# Fitting a minibinder to the edge of an arthropod thioredoxin

A histidine sits near the start of an exposed β-strand in our target, a mitochondrial-like thioredoxin from an arthropod. The starting design, a 74-residue minibinder, lays its first strand along that edge and rests its helices nearby.

Target: SYTLKFIYSWCGPCKILEPRLETIIGSKNDKVHLAKVDIDANAELAMQYNVSEAVPHVIAYKNGQKESSFIGVQDQDQIESFVNKLIGS

Starting binder: MKEIEITLRKKGGKVVARVTQPKGSKSMSIKEQAEVLAIVLLDEDDFGIETDEDIDEDELIRATNARKKAIKAQ

Co-folded model of the target and the binder:
Amino acid sequence: SYTLKFIYSWCGPCKILEPRLETIIGSKNDKVHLAKVDIDANAELAMQYNVSEAVPHVIAYKNGQKESSFIGVQDQDQIESFVNKLIGS
Amino acid sequence: MKEIEITLRKKGGKVVARVTQPKGSKSMSIKEQAEVLAIVLLDEDDFGIETDEDIDEDELIRATNARKKAIKAQ
């Protein structure tokens, strides 16, 4: 199976992306697991995870290995293409 | 779908991951949770795990460390 790590904070773009991710992943018959990672509003963690420049950040992992990623809001067609490429390859 | 939410924060200079299961999601086994936590905490040598579930936190920490070690050996 695949795990999507969704790194987010309390930001407008993150709030837009989250329901789109859940809709697409929920349609894939449990072939993909979702890990939502909320970075608490802490300056040290925000710098460590580069939140100001790189959220929302979605990273796909297979067997612990990074396969692909994207940064920023994507529409549902773009997210579905991202996910289908992972599970269809 | 199987989904897990992790909130990261610093307590006493180390990263602590608070693990919750969103309402409506399917439960993850300890092994499945450890897979996710190992990915999230891969670069953290010292970390804490907290859970709202009736789960043995020590077992989850141990499984997470074992999985991190396996990933780094690949």
């Amino acid at each position: 199976s695949y795990t999507l790590k969704f790194i987010y904070s309390w930001c407008g773009p993150c709030k837009i992306l989250e329901p789109r991710l859940e809709t697409i992943i929920g349609s894939k018959n449990d072939k993909v697991h979702l890990a939502k990672v909320d970075i608490d509003a802490n300056a040290e963690l925000a710098m460590q995870y580069n939140v100001s420049e790189a959220v929302p950040h979605v990273i796909a992992y297979k067997n612990g290995q990074k396969e692909s990623s994207f940064i920023g809001v994507q529409d549902q067609d773009q997210i579905e293409s991202f996910v289908n490429k992972l599970i269809g390859s | 779908m199987k989904e897990i939410e992790i909130t990261l924060r610093k307590k006493g200079g180390k990263v602590v991951a608070r693990v919750t299961q969103p309402k409506g999601s399917k439960s993850m086994s300890i092994k499945e949770q450890a897979e996710v936590l190992a990915i999230v905490l891969l670069d953290e040598d010292d970390f804490g795990i907290e859970t709202d579930e009736d789960i043995d936190e020590d077992e989850l920490i141990r499984a997470t460390n074992a999985r991190k070690k396996a990933i780094k050996a690949q």

All structures and binding effects here are model predictions, and experiments might show otherwise. Each trial makes swaps in the reference, the best binder so far.

## Trial 1: E32K, I71V

Binder E32 rests on that histidine, target H33, and binder I71 on target G64. The predicted affinity with these swaps trails the reference's by far. Both new residues keep those contacts, but binder K26 loses its salt bridge to target D30. The charge reversal may disturb that neighborhood, though neither swap is tested alone.

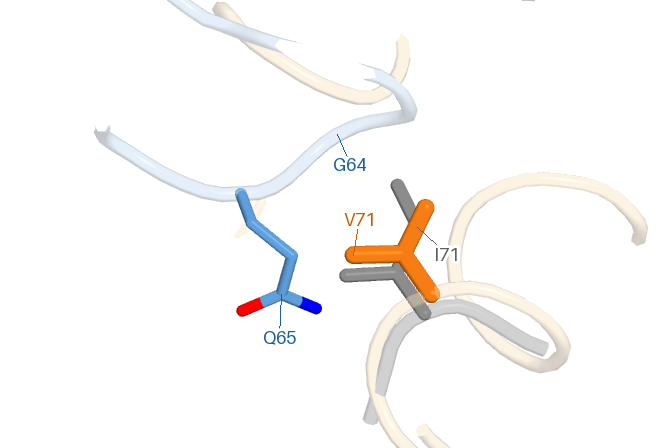
I71V beside target G64 and Q65, with the old side chain gray, the new one orange and target residues blue. Each close-up shows one of several predicted models, with close polar atoms joined by dashes; the discussion ignores those that don't recur across predictions.

## Trial 2: I4M, E32P, E35D, E44D

Binder I4 pairs its backbone with target L34 and K36, E32 touches target H33, E35 hydrogen-bonds to target G64, and E44 has no steady partner. Together, the swaps appear to strongly disfavor binding in the model. The pose shifts, M4 stops pairing, and P32 and D35 lose contact. Proline may distort the binder's first helix.

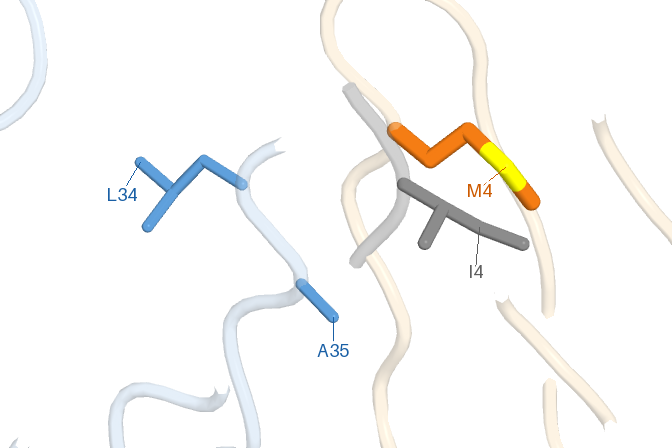
I4M with target L34 and A35.

## Trial 3: K10A, K26R, I39N, R67L

In the binder, K10 touches target L45, K26 bridges to target D30, I39 covers target Y61 and G64, and R67 hydrogen-bonds to target N63. Carrying these swaps, the binder is predicted to attach much less firmly. R26 keeps the bridge, but the others largely let go and the pose moves, plausibly because several supports vanish together.

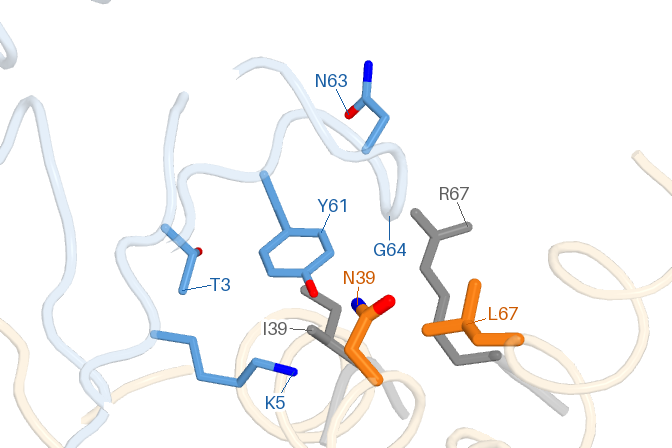
I39N and R67L with target T3, K5, Y61, N63 and G64.

## Trial 4: E3A, E44D

Binder E3 touches target L34 and forms a salt bridge with target K36, but lies near the like-charged target E22. Binder E44 has no steady contact. With both swaps present, the binder's hold is expected to tighten, and this becomes the reference. A3 still touches target L34, while D44 grazes target Q48. Relieving repulsion may be worth more than the lost bridge.

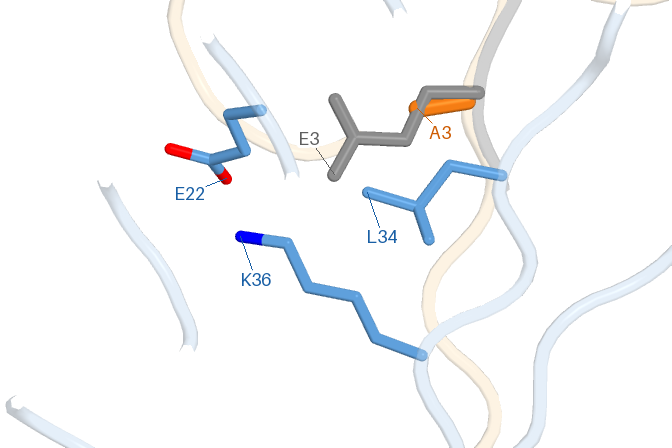
E3A with target E22, L34 and K36.

## Trial 5: K10S, V36S, I39F, R67Q

Binder K10 now contacts target E44 and L45, V36 sits on target A35, I39 covers target Y61 and G64, and R67 brushes target N63. This variant's computed affinity is far lower than the reference's. The serines make only glancing contact, F39 keeps just Y61, and Q67 has no steady partner. Thinner nonpolar packing is a likely cause.

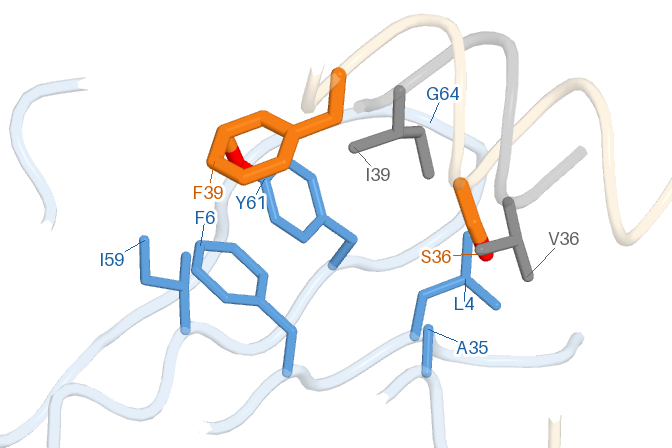
I39F and V36S with target L4, F6, A35, I59, Y61 and G64.

## Trial 6: E5D, K10L, P22V, Q33M

Binder E5 touches target K36 near the like-charged target D38, and K10 lies on target L45 while bridging to target E44. Binder P22 also touches target K36, and Q33 has no steady contact. These swaps help predicted binding and are carried forward. D5 hydrogen-bonds to target Y8, L10 lies against target E44, L45 and Q48, V22 keeps its contact, and M33 stays clear. Less acidic crowding and more nonpolar packing could both contribute.

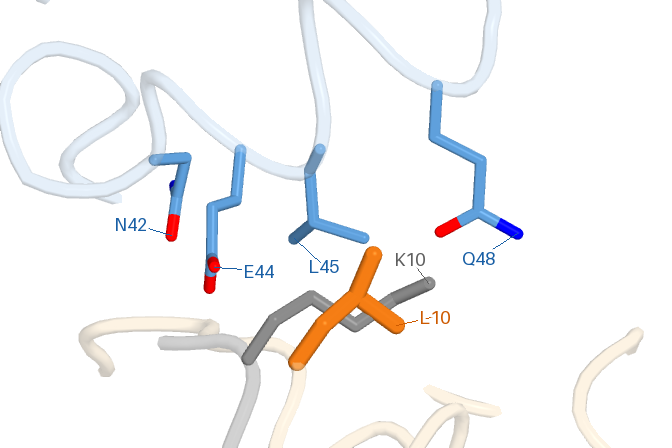
K10L with target N42, E44, L45 and Q48.

## Trial 7: I4L, Q21Y, D44E, E53I

Binder I4 pairs with target L34 and K36, D44 grazes target Y49, and Q21 and E53 have no steady target contact. The modelled affinity with these swaps exceeds the reference's, so all are kept. The new residues make essentially the same contacts, which leaves the gain unexplained.

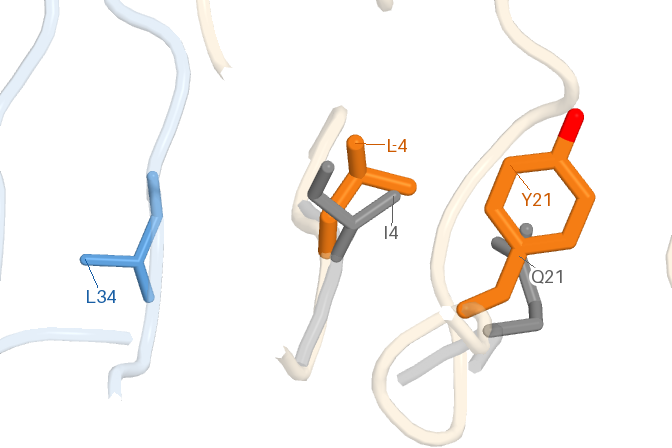
I4L and Q21Y with target L34.

## Trial 8: T7K, K23S, E44N, D45E

Binder T7 rests on target A41 and E44 grazes target Y49, while K23 and D45 stay off the target. The set appears roughly binding-neutral in the model, and the reference stands. K7 moves onto target D38 and N44 hydrogen-bonds to target Y49. These positions seem tolerant, unless the effects cancel.

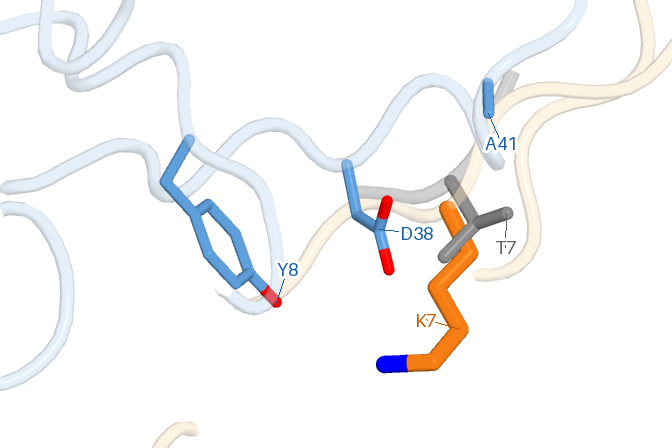
T7K with target Y8, D38 and A41.

## Trial 9: L4F, R67N

Binder L4 pairs with target L34 and K36, and R67 hydrogen-bonds to the backbone of target N63. With these swaps, the binder should attach far less firmly, by prediction. F4 still pairs, but N67 loses contact and binder V36 slides from target A35 to H33. The ring may crowd the interface, or asparagine may be too short.

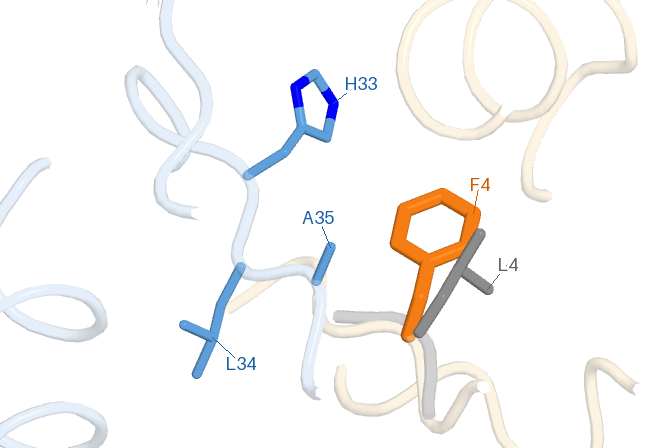
L4F with target H33, L34 and A35.

## Trial 10: A3G, K26F, E32A, Q74H

Binder A3 touches target L34, K26 bridges to target D30, E32 rests on target H33, and Q74 hydrogen-bonds to target N63. Given these swaps, the predicted hold loosens sharply. F26 has no steady partner, and the others only skim the target. Losing the charge pair and putting flexible glycine in a strand are both plausible costs.

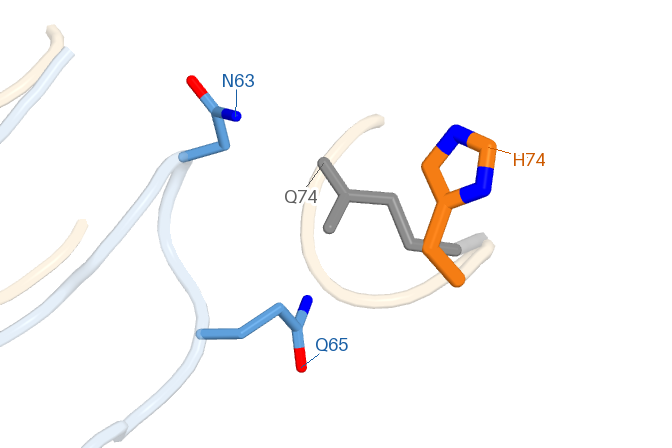
Q74H with target N63 and Q65.

## Trial 11: K26N, E44L

Binder K26 forms its salt bridge with target D30, and E44 grazes target Y49. The variant's affinity is computed to be much lower. N26 hydrogen-bonds to target D30 and L44 settles on target Y49, but the binder's helices lose contacts with target N63 and G64. The new contacts seemingly cannot replace the old ones.

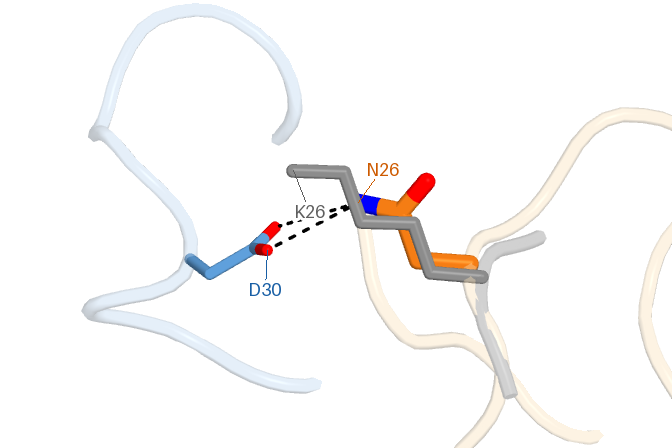
K26N with target D30.

## Trial 12: K2I, I39D, I71L, Q74L

Binder K2 touches target H33 and pairs with target L34, while I39 covers target T3, Y61 and G64. Binder I71 and Q74 hold the target's N63–Q65 stretch. These swaps greatly hinder predicted binding. I2 stops pairing, L71 moves to target N63, and L74 lets go. D39 finds hydrogen bonds, but they may not repay stripping water from its charge.

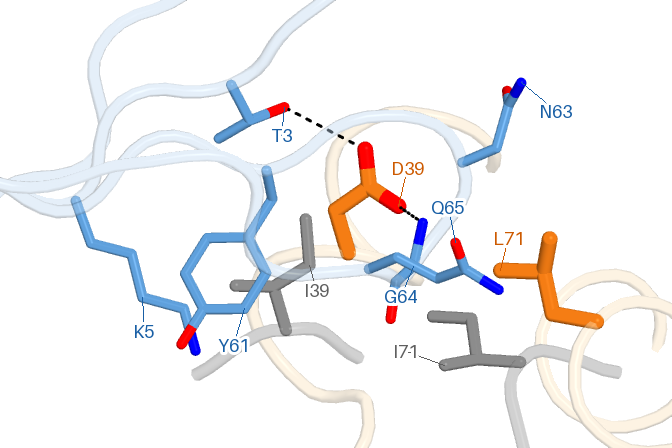
I39D and I71L with target T3, K5, Y61, N63, G64 and Q65.

## Trial 13: A3G, L4Q, D5L, E35F

Binder A3 and L4 meet target L34, while D5 and E35 hydrogen-bond to target Y8 and S1, respectively. The resulting predicted affinity falls far short of the reference's. Q4 still pairs and L5 touches target Y8 and K36, but F35 moves onto target N63. Binder R67, I71 and Q74 lose their hydrogen bonds there, perhaps displaced by the ring.

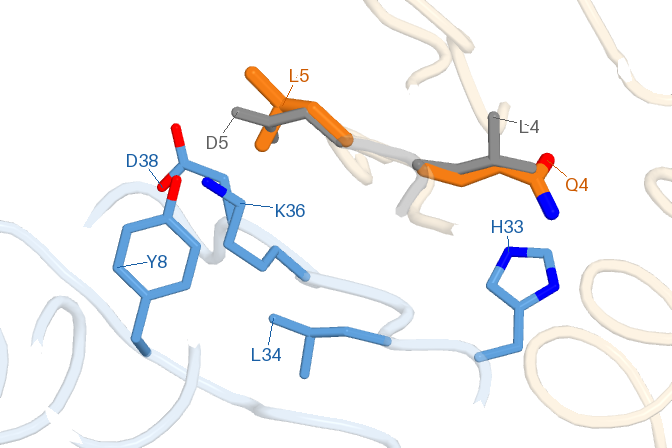
L4Q and D5L with target Y8, H33, L34, K36 and D38.

## Trial 14: L4F, I6A, V15E, V36G

Binder L4 and I6 pair along target L34 to D38, V15 grazes target L45, and V36 sits on target A35. Taken together, the swaps appear highly unfavorable to modelled binding. F4, A6 and G36 lose contact, and in a shifted pose binder R18 and T20 take over the pairing. The original side chains probably help position the first strand.

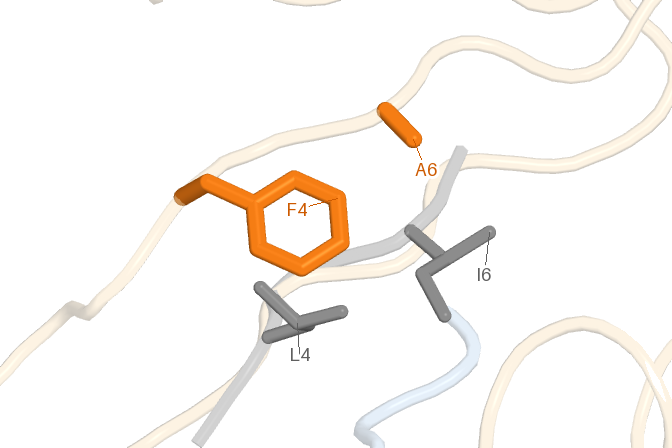
I6A and L4F, with the old binder laid onto the new pose and no target residue close enough to draw.

## Trial 15: K2H, D5Y, I6E, L10F

Binder K2 and I6 pair with the target's edge strand, D5 hydrogen-bonds to target Y8, and L10 touches target L45. So altered, the binder is expected to attach much more weakly. F10 keeps contact, but pairing fails at binder positions 2, 4 and 6. Glutamate may be poorly suited to replacing a nonpolar, strand-favoring isoleucine.

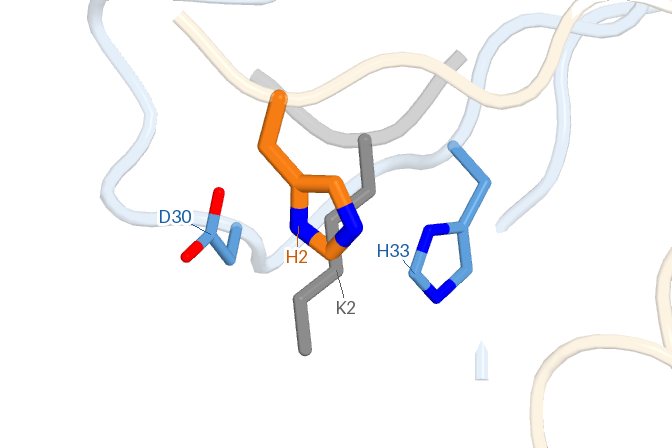
K2H with target D30 and H33.

## Trial 16: L4K, D5E, V36L, Q74R

Binder L4 pairs with target L34 and K36, V36 sits on target A35, and D5 and Q74 hydrogen-bond to target Y8 and N63. With these swaps in place, the modelled hold slackens greatly. K4 stops pairing, E5 and R74 lose those hydrogen bonds, and L36 moves to target T3 and H33. Charge and extra bulk near target A35 may spoil the fit.

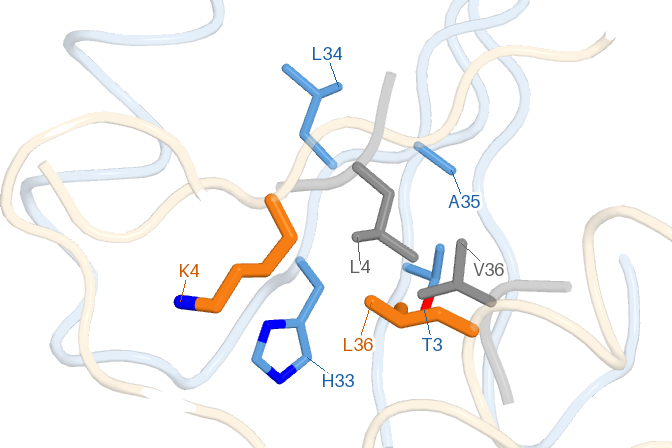
V36L and L4K with target T3, H33, L34 and A35.

## Trial 17: D5W, I6Y

Binder D5 hydrogen-bonds to target Y8, and I6 pairs with target K36 and D38. This variant's predicted affinity is far below the reference's. Yet the pairing survives, W5 covers target Y8, K36 and D38, and Y6 lies along target A35 to V37. Apart from the lost bond to Y8, the contacts offer little explanation.

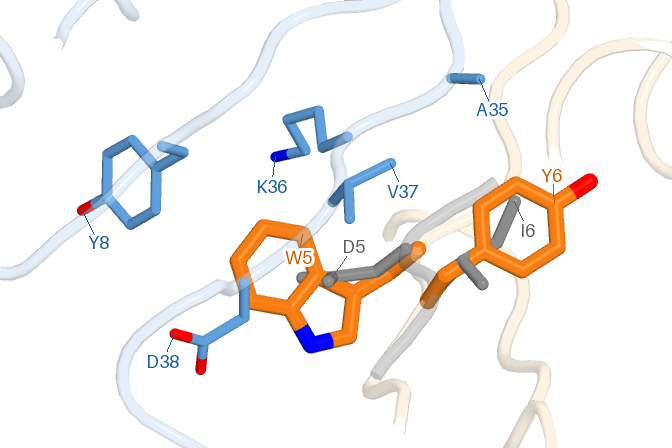
I6Y and D5W with target Y8, A35, K36, V37 and D38.

## Trial 18: A3E, L8I, E44D, Q74S

Binder A3 touches target L34, L8 touches target V37, E44 grazes target Y49, and Q74 hydrogen-bonds to target N63. The swaps hinder predicted binding. I8 adds target L45, and S74 switches to target Q65. E3 regains the bridge to target K36 along with the nearness to target E22, which fits the repulsion suggested in trial 4 without isolating it.

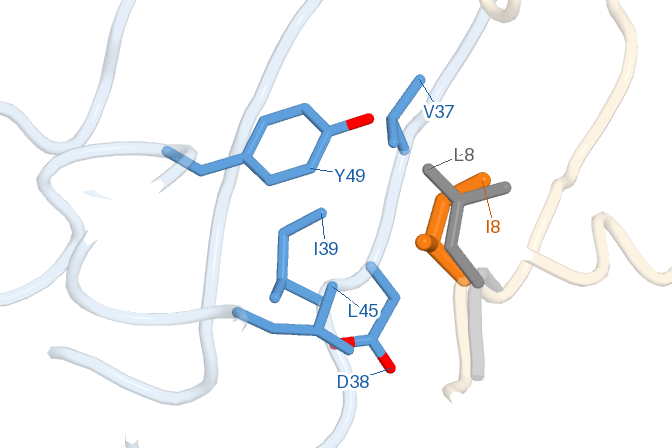
L8I with target V37, D38, I39, L45 and Y49.

## The resulting design

The best design comes from trial 7 and carries E3A, I4L, E5D, K10L, Q21Y, P22V, Q33M and E53I, with position 44 back at glutamate. Its predicted binding is far better than the starting design's, and its interface is modelled with confidence.

Final binder: MKALDITLRLKGGKVVARVTYVKGSKSMSIKEMAEVLAIVLLDEDDFGIETDIDIDEDELIRATNARKKAIKAQ

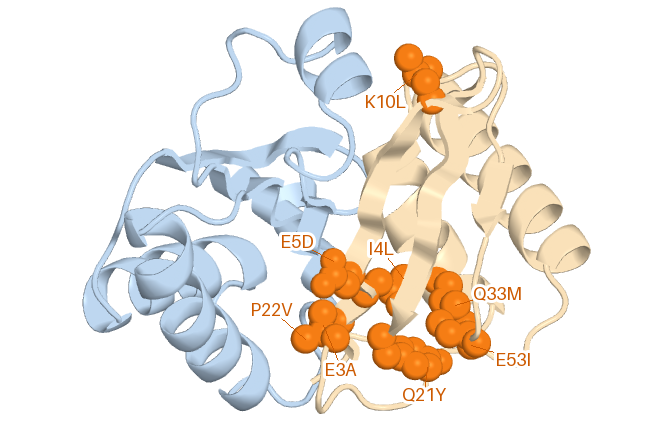
The final complex, with the target pale blue, the binder pale orange and side chains that differ from the start as orange spheres.

## What this target wants

The predictions favor a binder that pairs its backbone, through positions 2, 4 and 6, with target L34, K36 and D38. Because swaps came in groups, the side-chain preferences are inferences. Along that binder strand, they point to lysine at 2, alanine at 3 near acidic target E22, leucine at 4 and isoleucine at 6. Aspartate at 5 suits target Y8, and leucines at 8 and 10 suit target V37 and L45.

Around the strand, the predictions favor binder K26 against target D30, E32 on target H33, V36 on target A35 and I39 over target Y61 and G64. Binder R67, I71 and Q74 secure the target's N63–Q65 stretch.

They argue against aromatic rings at binder positions 4 to 6, charges at 4, 6 or 39, and glycine in the paired strand or at 36. Preserving the pairing and the supports around it appears to matter more than adding contacts.